The target is the thiosulfate sulfurtransferase GlpE from Gammaproteobacteria.

Target sequence: MSNWTHITADELLPNITEWNIVDIRDGNAFSQGHIPGAFHLTNDNVYDYIHKHDFTTPLVVVCYVGNSSRGAAEVLSNSGFENVYSLDGGMSFWRSAHPNIIEFQDD

Starting minibinder sequence: MENMSREELMRELERLAKKLVEYERAGGSPDNGEVRETLRRYQRAAELLDIDADEYFAAIERKLQ

The predicted pose of the binder on its target:
């Protein structure tokens, strides 16, 4: 039984420093801009992520346009996270709504 | 949109994806309602075509690099 829900970019913005954010896009997309403090969640690190994080802290899942993150949110909710959200519109909407609130990763 | 042929829907899907990329690269839109409506139409077109909206968007974004 999944208990994830939707969240908008405007609803997420005031919480980006206190909540956990995972970005499931490919590495090039992540490097070229992600929400500040987002963790790049991959098949290689998801098991370790789940075992290292507090399940009571809200967790937001981000993809390109907000569809794939719903499936990932369901998986993470079933793994024990108590408050999981999928970001409506993904990074596409975030870039348009908050273009100055974007972090880049050096290679 | 439901009255469009598959070929018309594919063209619309591409047009909408490119428009979303334009909004991103312009440093935002003066009208976030327009961005939300464009995204809604994009997601609906992808749904009607049975195309993964995130994978298709990623491909378009990469193509326009």
């Amino acid at each position: 039984m999944s208990n994830w829900t939707h969240i908008t970019a405007d609803e997420l913005l005031p919480n980006i420093t206190e909540w956990n954010i995972v970005d499931i896009r490919d590495g090039n997309a992540f490097s070229q801009g992600h929400i500040p403090g987002a963790f790049h969640l991959t098949n290689d690190n998801v098991y370790d992520y789940i075992h290292k994080h507090d399940f009571t802290t809200p967790l937001v899942v981000v993809c390109y346009v907000g569809n794939s993150s719903r499936g990932a949110a369901e998986v993470l909710s079933n793994s024990g996270f108590e408050n999981v959200y999928s970001l409506d519109g993904g990074m596409s909407f975030w870039r348009s709504a908050h273009p100055n609130i974007i972090e880049f990763q050096d290679d | 949109m439901e009255n469009m042929s598959r070929e018309e829907l594919m063209r619309e899907l591409e047009r909408l994806a490119k428009k979303l990329v334009e909004y991103e690269r312009a440093g935002g839109s003066p009208d976030n309602g327009e961005v939300r409506e464009t995204l809604r139409r994009y997601q609906r077109a992808a749904e009607l075509l049975d195309i993964d909206a995130d994978e298709y968007f990623a491909a378009i974004e990469r193509k326009l690099q």

All structures and binding effects here are computed estimates that only experiments could confirm.

Q: How would you describe the predicted impact on binding of E to Q at position 24 of the starting binder, our first parent sequence?

A: Negative, most likely, so E24 stays. In the binder's first helix, either residue hydrogen-bonds to target S92 and rests against S92 and R95. Glutamine lacks the negative charge, however, which probably suits the positive R95.

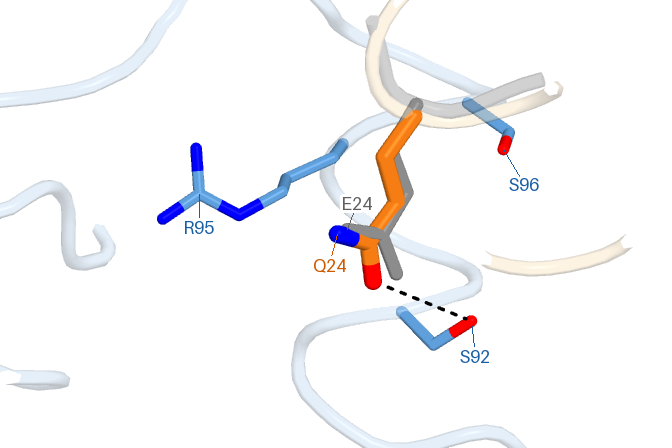
E to Q at position 24 beside target S92, R95 and S96, with the old side chain gray, the new one orange and target residues blue. The close-ups each come from a single predicted structure, whose polar contacts are dashed; a bond that most other predictions lack is treated as absent in the text.

Q: Is the binder expected to bind better or worse after Y to F at position 23?

A: Better, and this design becomes the parent sequence. Both rings, in the first helix, only graze target S96, but binder P30 now settles against that serine. Removing the hydroxyl may subtly reposition the neighboring loop.

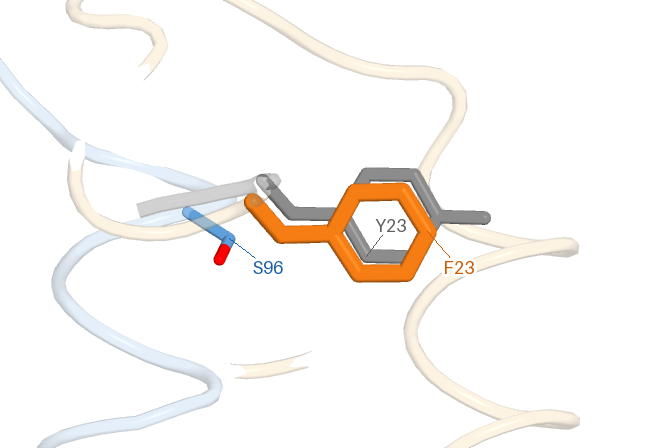
Y to F at position 23, with target S96.

Q: True or false: compared with the parent sequence, K to R at position 63 changes predicted binding very little.

A: True, and K63 is retained. Both residues are positive, and neither touches the target steadily from this spot in the third helix. Binder P30 loses its contact with target S96 at no apparent cost.

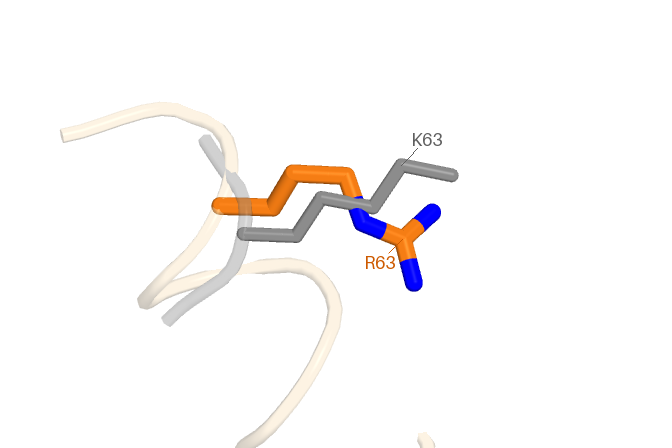
K to R at position 63, with no target residue close enough to draw.

Q: True or false: with F to L at position 57, the binder is no longer predicted to bind as well as the parent sequence.

A: True, by a wide margin, so F57 stays. Its ring extends from the third helix to pack against target Y64, V65 and S92, which the smaller leucine hardly reaches. Binder P30 and A53 also lose contact with target S96 and N67, respectively. Leucine seems to underfill the site.

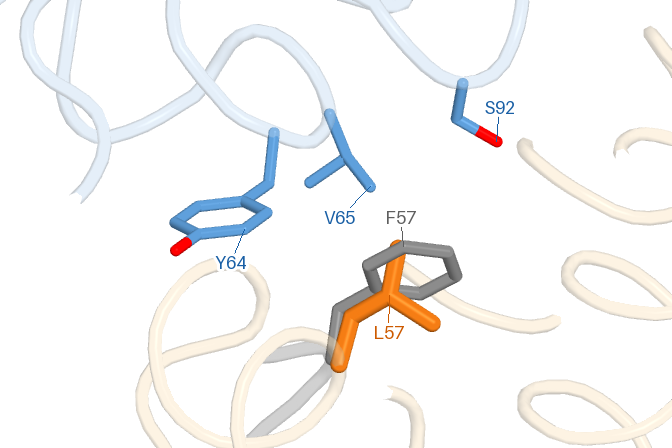
F to L at position 57, with target Y64, V65 and S92.

Q: What is the predicted combined impact of P to V at position 30, Q to N at position 43 and Y to D at position 56?

A: Positive, most likely, and all three edits enter the parent sequence. In the loop, V30 gives up proline's contact with target S96, while binder G28 gains a backbone-to-backbone hydrogen bond to that serine. In the second helix, the shorter N43 keeps the hydrogen bond to target V65's backbone but drops the one to N67. Position 56, in the third helix, has no steady target contact before or after. No single edit can be credited.

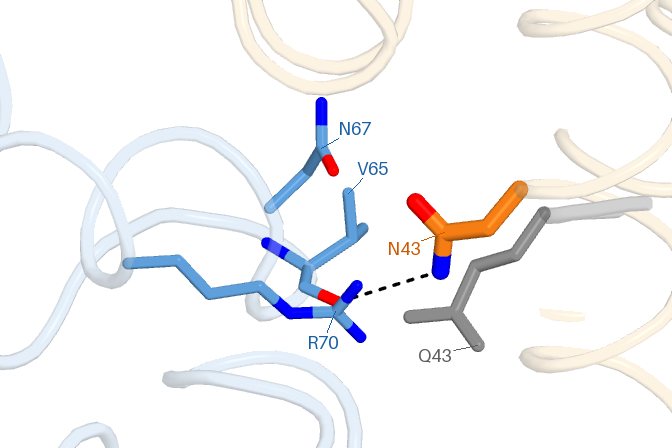
Q to N at position 43, with target V65, N67 and R70.

Q: Should we expect better or worse binding after E to I at position 61?

A: Much worse, apparently, and E61 remains. This third-helix glutamate only brushes target Y64, whereas isoleucine packs against it, so the contacts do not explain the loss. Perhaps a branched, hydrophobic side chain is awkward at the edge of the interface.

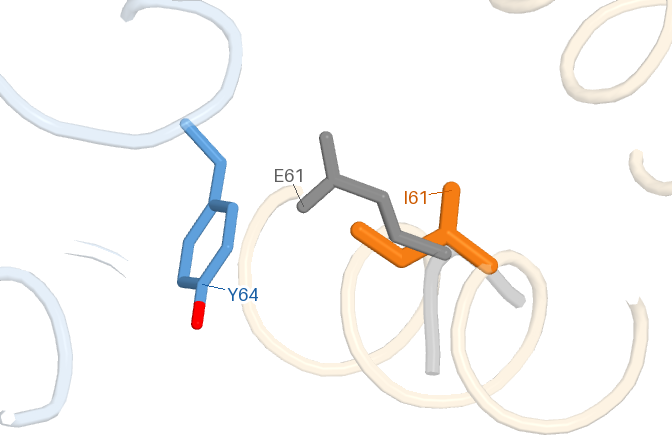
E to I at position 61, with target Y64.

Q: True or false: N to M at position 43 makes little difference to predicted binding.

A: True, so the parent sequence keeps N43. Methionine gives up the hydrogen bond to target V65's backbone and lies against target N67 instead. The new packing may offset the lost polar contact.

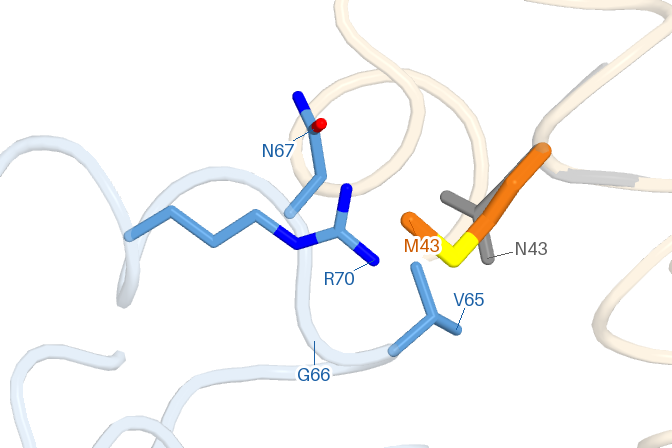
N to M at position 43, with target V65, G66, N67 and R70.

Q: True or false: with A to W at position 58, predicted binding falls short of the parent sequence's.

A: True, far short, and the edit is dropped. The small A58 sits in the third helix directly against target Y64. With tryptophan, no reliable bound arrangement emerges, suggesting there is no room for so large a ring.

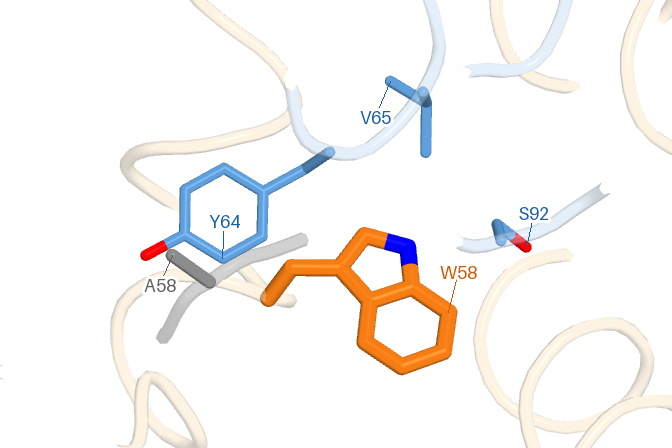
A to W at position 58, overlaid on the parent sequence's pose, with target Y64, V65 and S92.

Q: How would you describe the computed effect on binding of D to N at position 54?

A: Strongly negative, most likely, so D54 stays. From the third helix, it nestles against target C63, Y64 and S68, hydrogen-bonding to the backbone of Y64, V65, N67 and S68 and to the S68 side chain. The asparagine design cannot be placed on the target with confidence. Backbone NH groups gathered like this probably favor a charged carboxylate over a neutral amide of similar size.

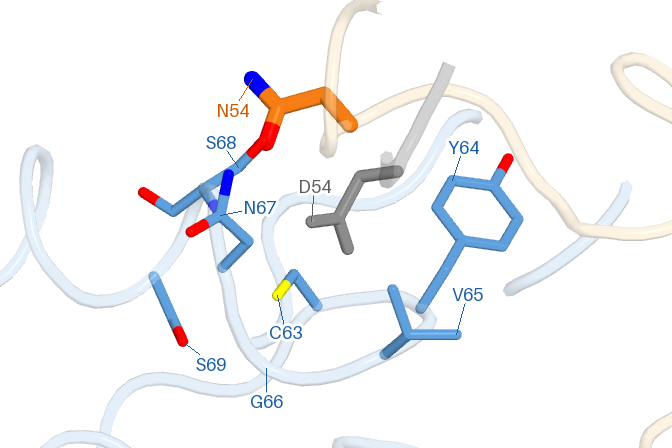
D to N at position 54, overlaid on the parent sequence's pose, with target C63 through S69.

Q: Would the modelled binder bind better or worse after R to E at position 36?

A: Neither, it should be similar, and R36 is kept. Arginine leans on target F93 from the second helix, while glutamate scarcely touches it. That contact appears dispensable, and even reversing the charge is tolerated.

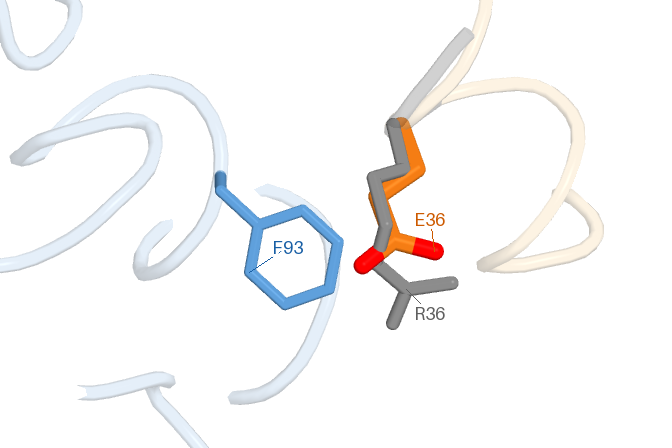
R to E at position 36, with target F93.

Q: True or false: F to G at position 23 leaves predicted binding nearly unchanged.

A: False; it deteriorates, and F23 stays. Contact with target S96 is marginal either way, but binder G28 loses its backbone hydrogen bond to S96. Glycine removes the ring and adds flexibility, possibly loosening the helix and adjoining loop.

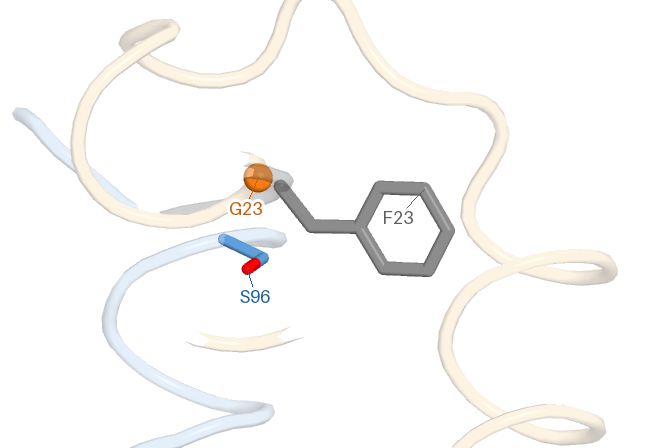
F to G at position 23, with target S96.

Q: True or false: with F to K at position 23, the binder is expected to bind less well than the parent sequence.

A: True, so F23 again remains. Lysine also just skims target S96, and binder G28's hydrogen bond again disappears. Since phenylalanine outperforms tyrosine, glycine and lysine, a fully nonpolar ring may best support the binder's own structure here.

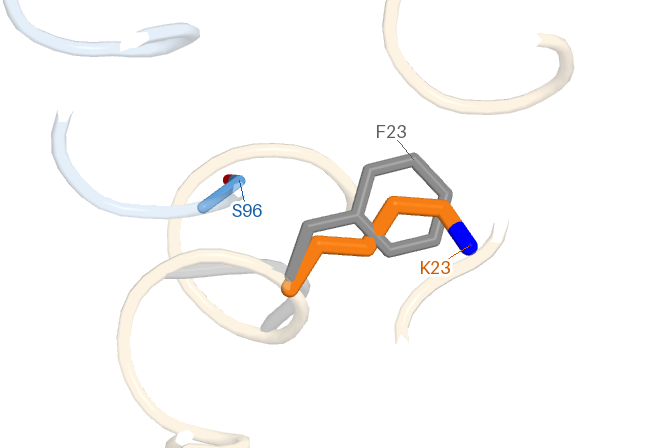
F to K at position 23, with target S96.

Q: What impact is D to P at position 31 predicted to have on binding?

A: Positive, most likely, and P31 joins the parent sequence. Neither residue in this loop position contacts the target steadily, and binder G28's hydrogen bond to target S96 is lost, so the contacts cannot account for the gain. Proline may stiffen the loop in a useful shape.

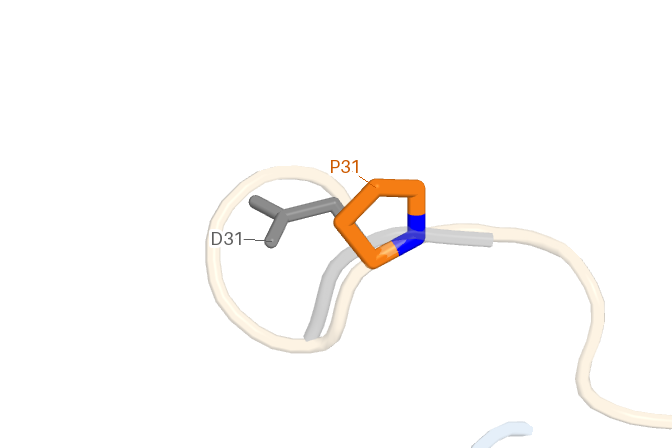
D to P at position 31, with no target residue near enough to show.

Q: Is predicted binding better or worse after F to W at position 57?

A: Far worse, so F57 is retained. Tryptophan still packs against target Y64, V65 and S92, but binder E24 no longer rests on S92. With leucine apparently too small and tryptophan perhaps too bulky, the site seems sized for phenylalanine.

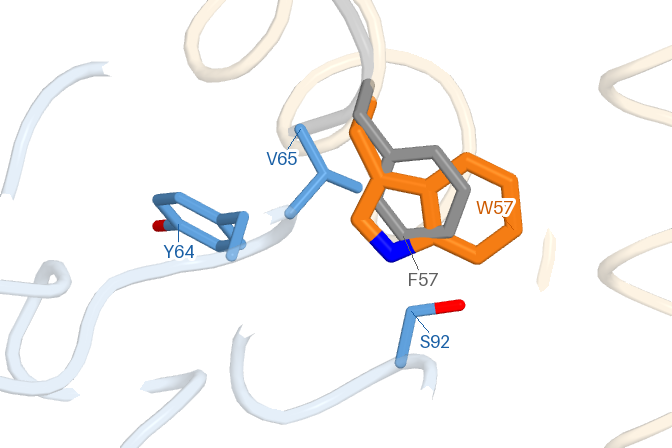
F to W at position 57, with target Y64, V65 and S92.

Q: True or false: together, F to Y at position 23, G to L at position 28 and D to E at position 54 change predicted binding very little.

A: False; it deteriorates sharply, and none is carried forward. Y23 grazes target S96 as F23 does. In the loop, G28 only brushes target S96 and P99, whereas L28 packs against A97 and P99. The longer E54 keeps aspartate's packing partners but trades its hydrogen bonds to target S68 for one to G66's backbone. Binder E24 also loses its packing on target S92. Tyrosine's earlier showing and the sensitivity of position 54 make both suspects, but this design cannot apportion the blame.

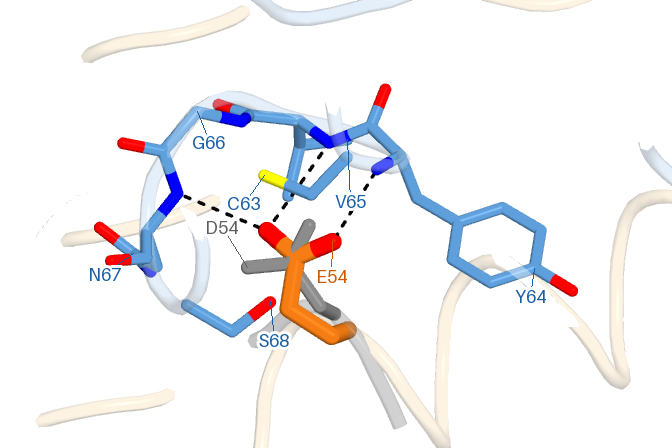
D to E at position 54, with target C63 through S68.

Q: True or false: with V to A at position 35, the modelled binder no longer binds as well as the parent sequence.

A: True, it binds much less well, so V35 stays. From the second helix, valine touches target F93 and S96, while alanine reaches only F93. Binder G28 regains its hydrogen bond to S96, but that seemingly cannot make up for the lost packing.

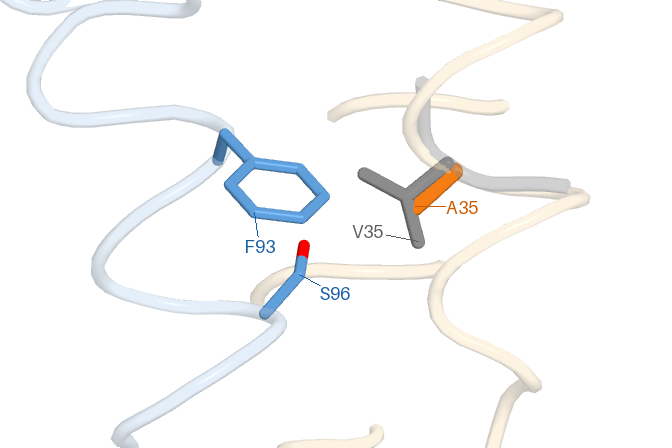
V to A at position 35, with target F93 and S96.

The best design overall carries F23, V30, P31, N43 and D56, and is predicted to bind far better than the starting binder.

Its sequence is: MENMSREELMRELERLAKKLVEFERAGGSVPNGEVRETLRRYNRAAELLDIDADEDFAAIERKLQ

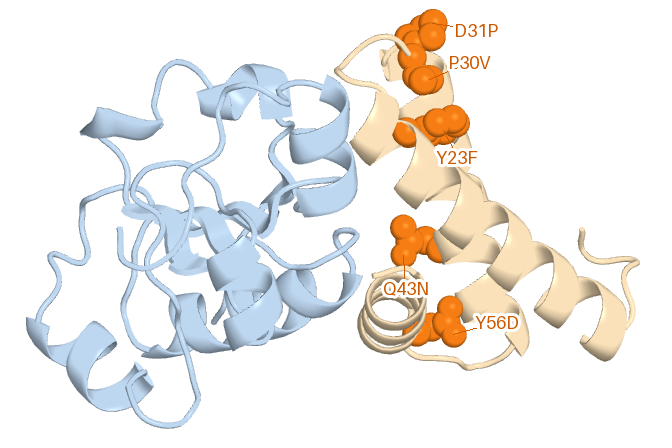
The final complex, with the target pale blue, the binder pale orange and side chains that differ from the start as orange spheres.

Against this target, the predictions favor an aspartate at binder position 54, hydrogen-bonding to the backbone between target Y64 and S68. They favor phenylalanine at 57 against target Y64, V65 and S92, a small residue at 58, and valine at 35 against target F93 and S96. Glutamate suits 24, where it hydrogen-bonds to target S92 and, in the final model, forms a salt bridge with R95. Binder N32, L39 and Y42 add packing around target F93 and V65, and R62 pairs with target D26, though none of these is tested by an edit.

Phenylalanine at binder position 23 and proline at 31 are favored despite little or no target contact, while 36, 43 and 63 tolerate the alternatives tried. The predictions argue against removing the charge at 24 or 54, resizing 57, enlarging 58, shrinking 35, putting glycine or lysine at 23, or placing isoleucine at 61.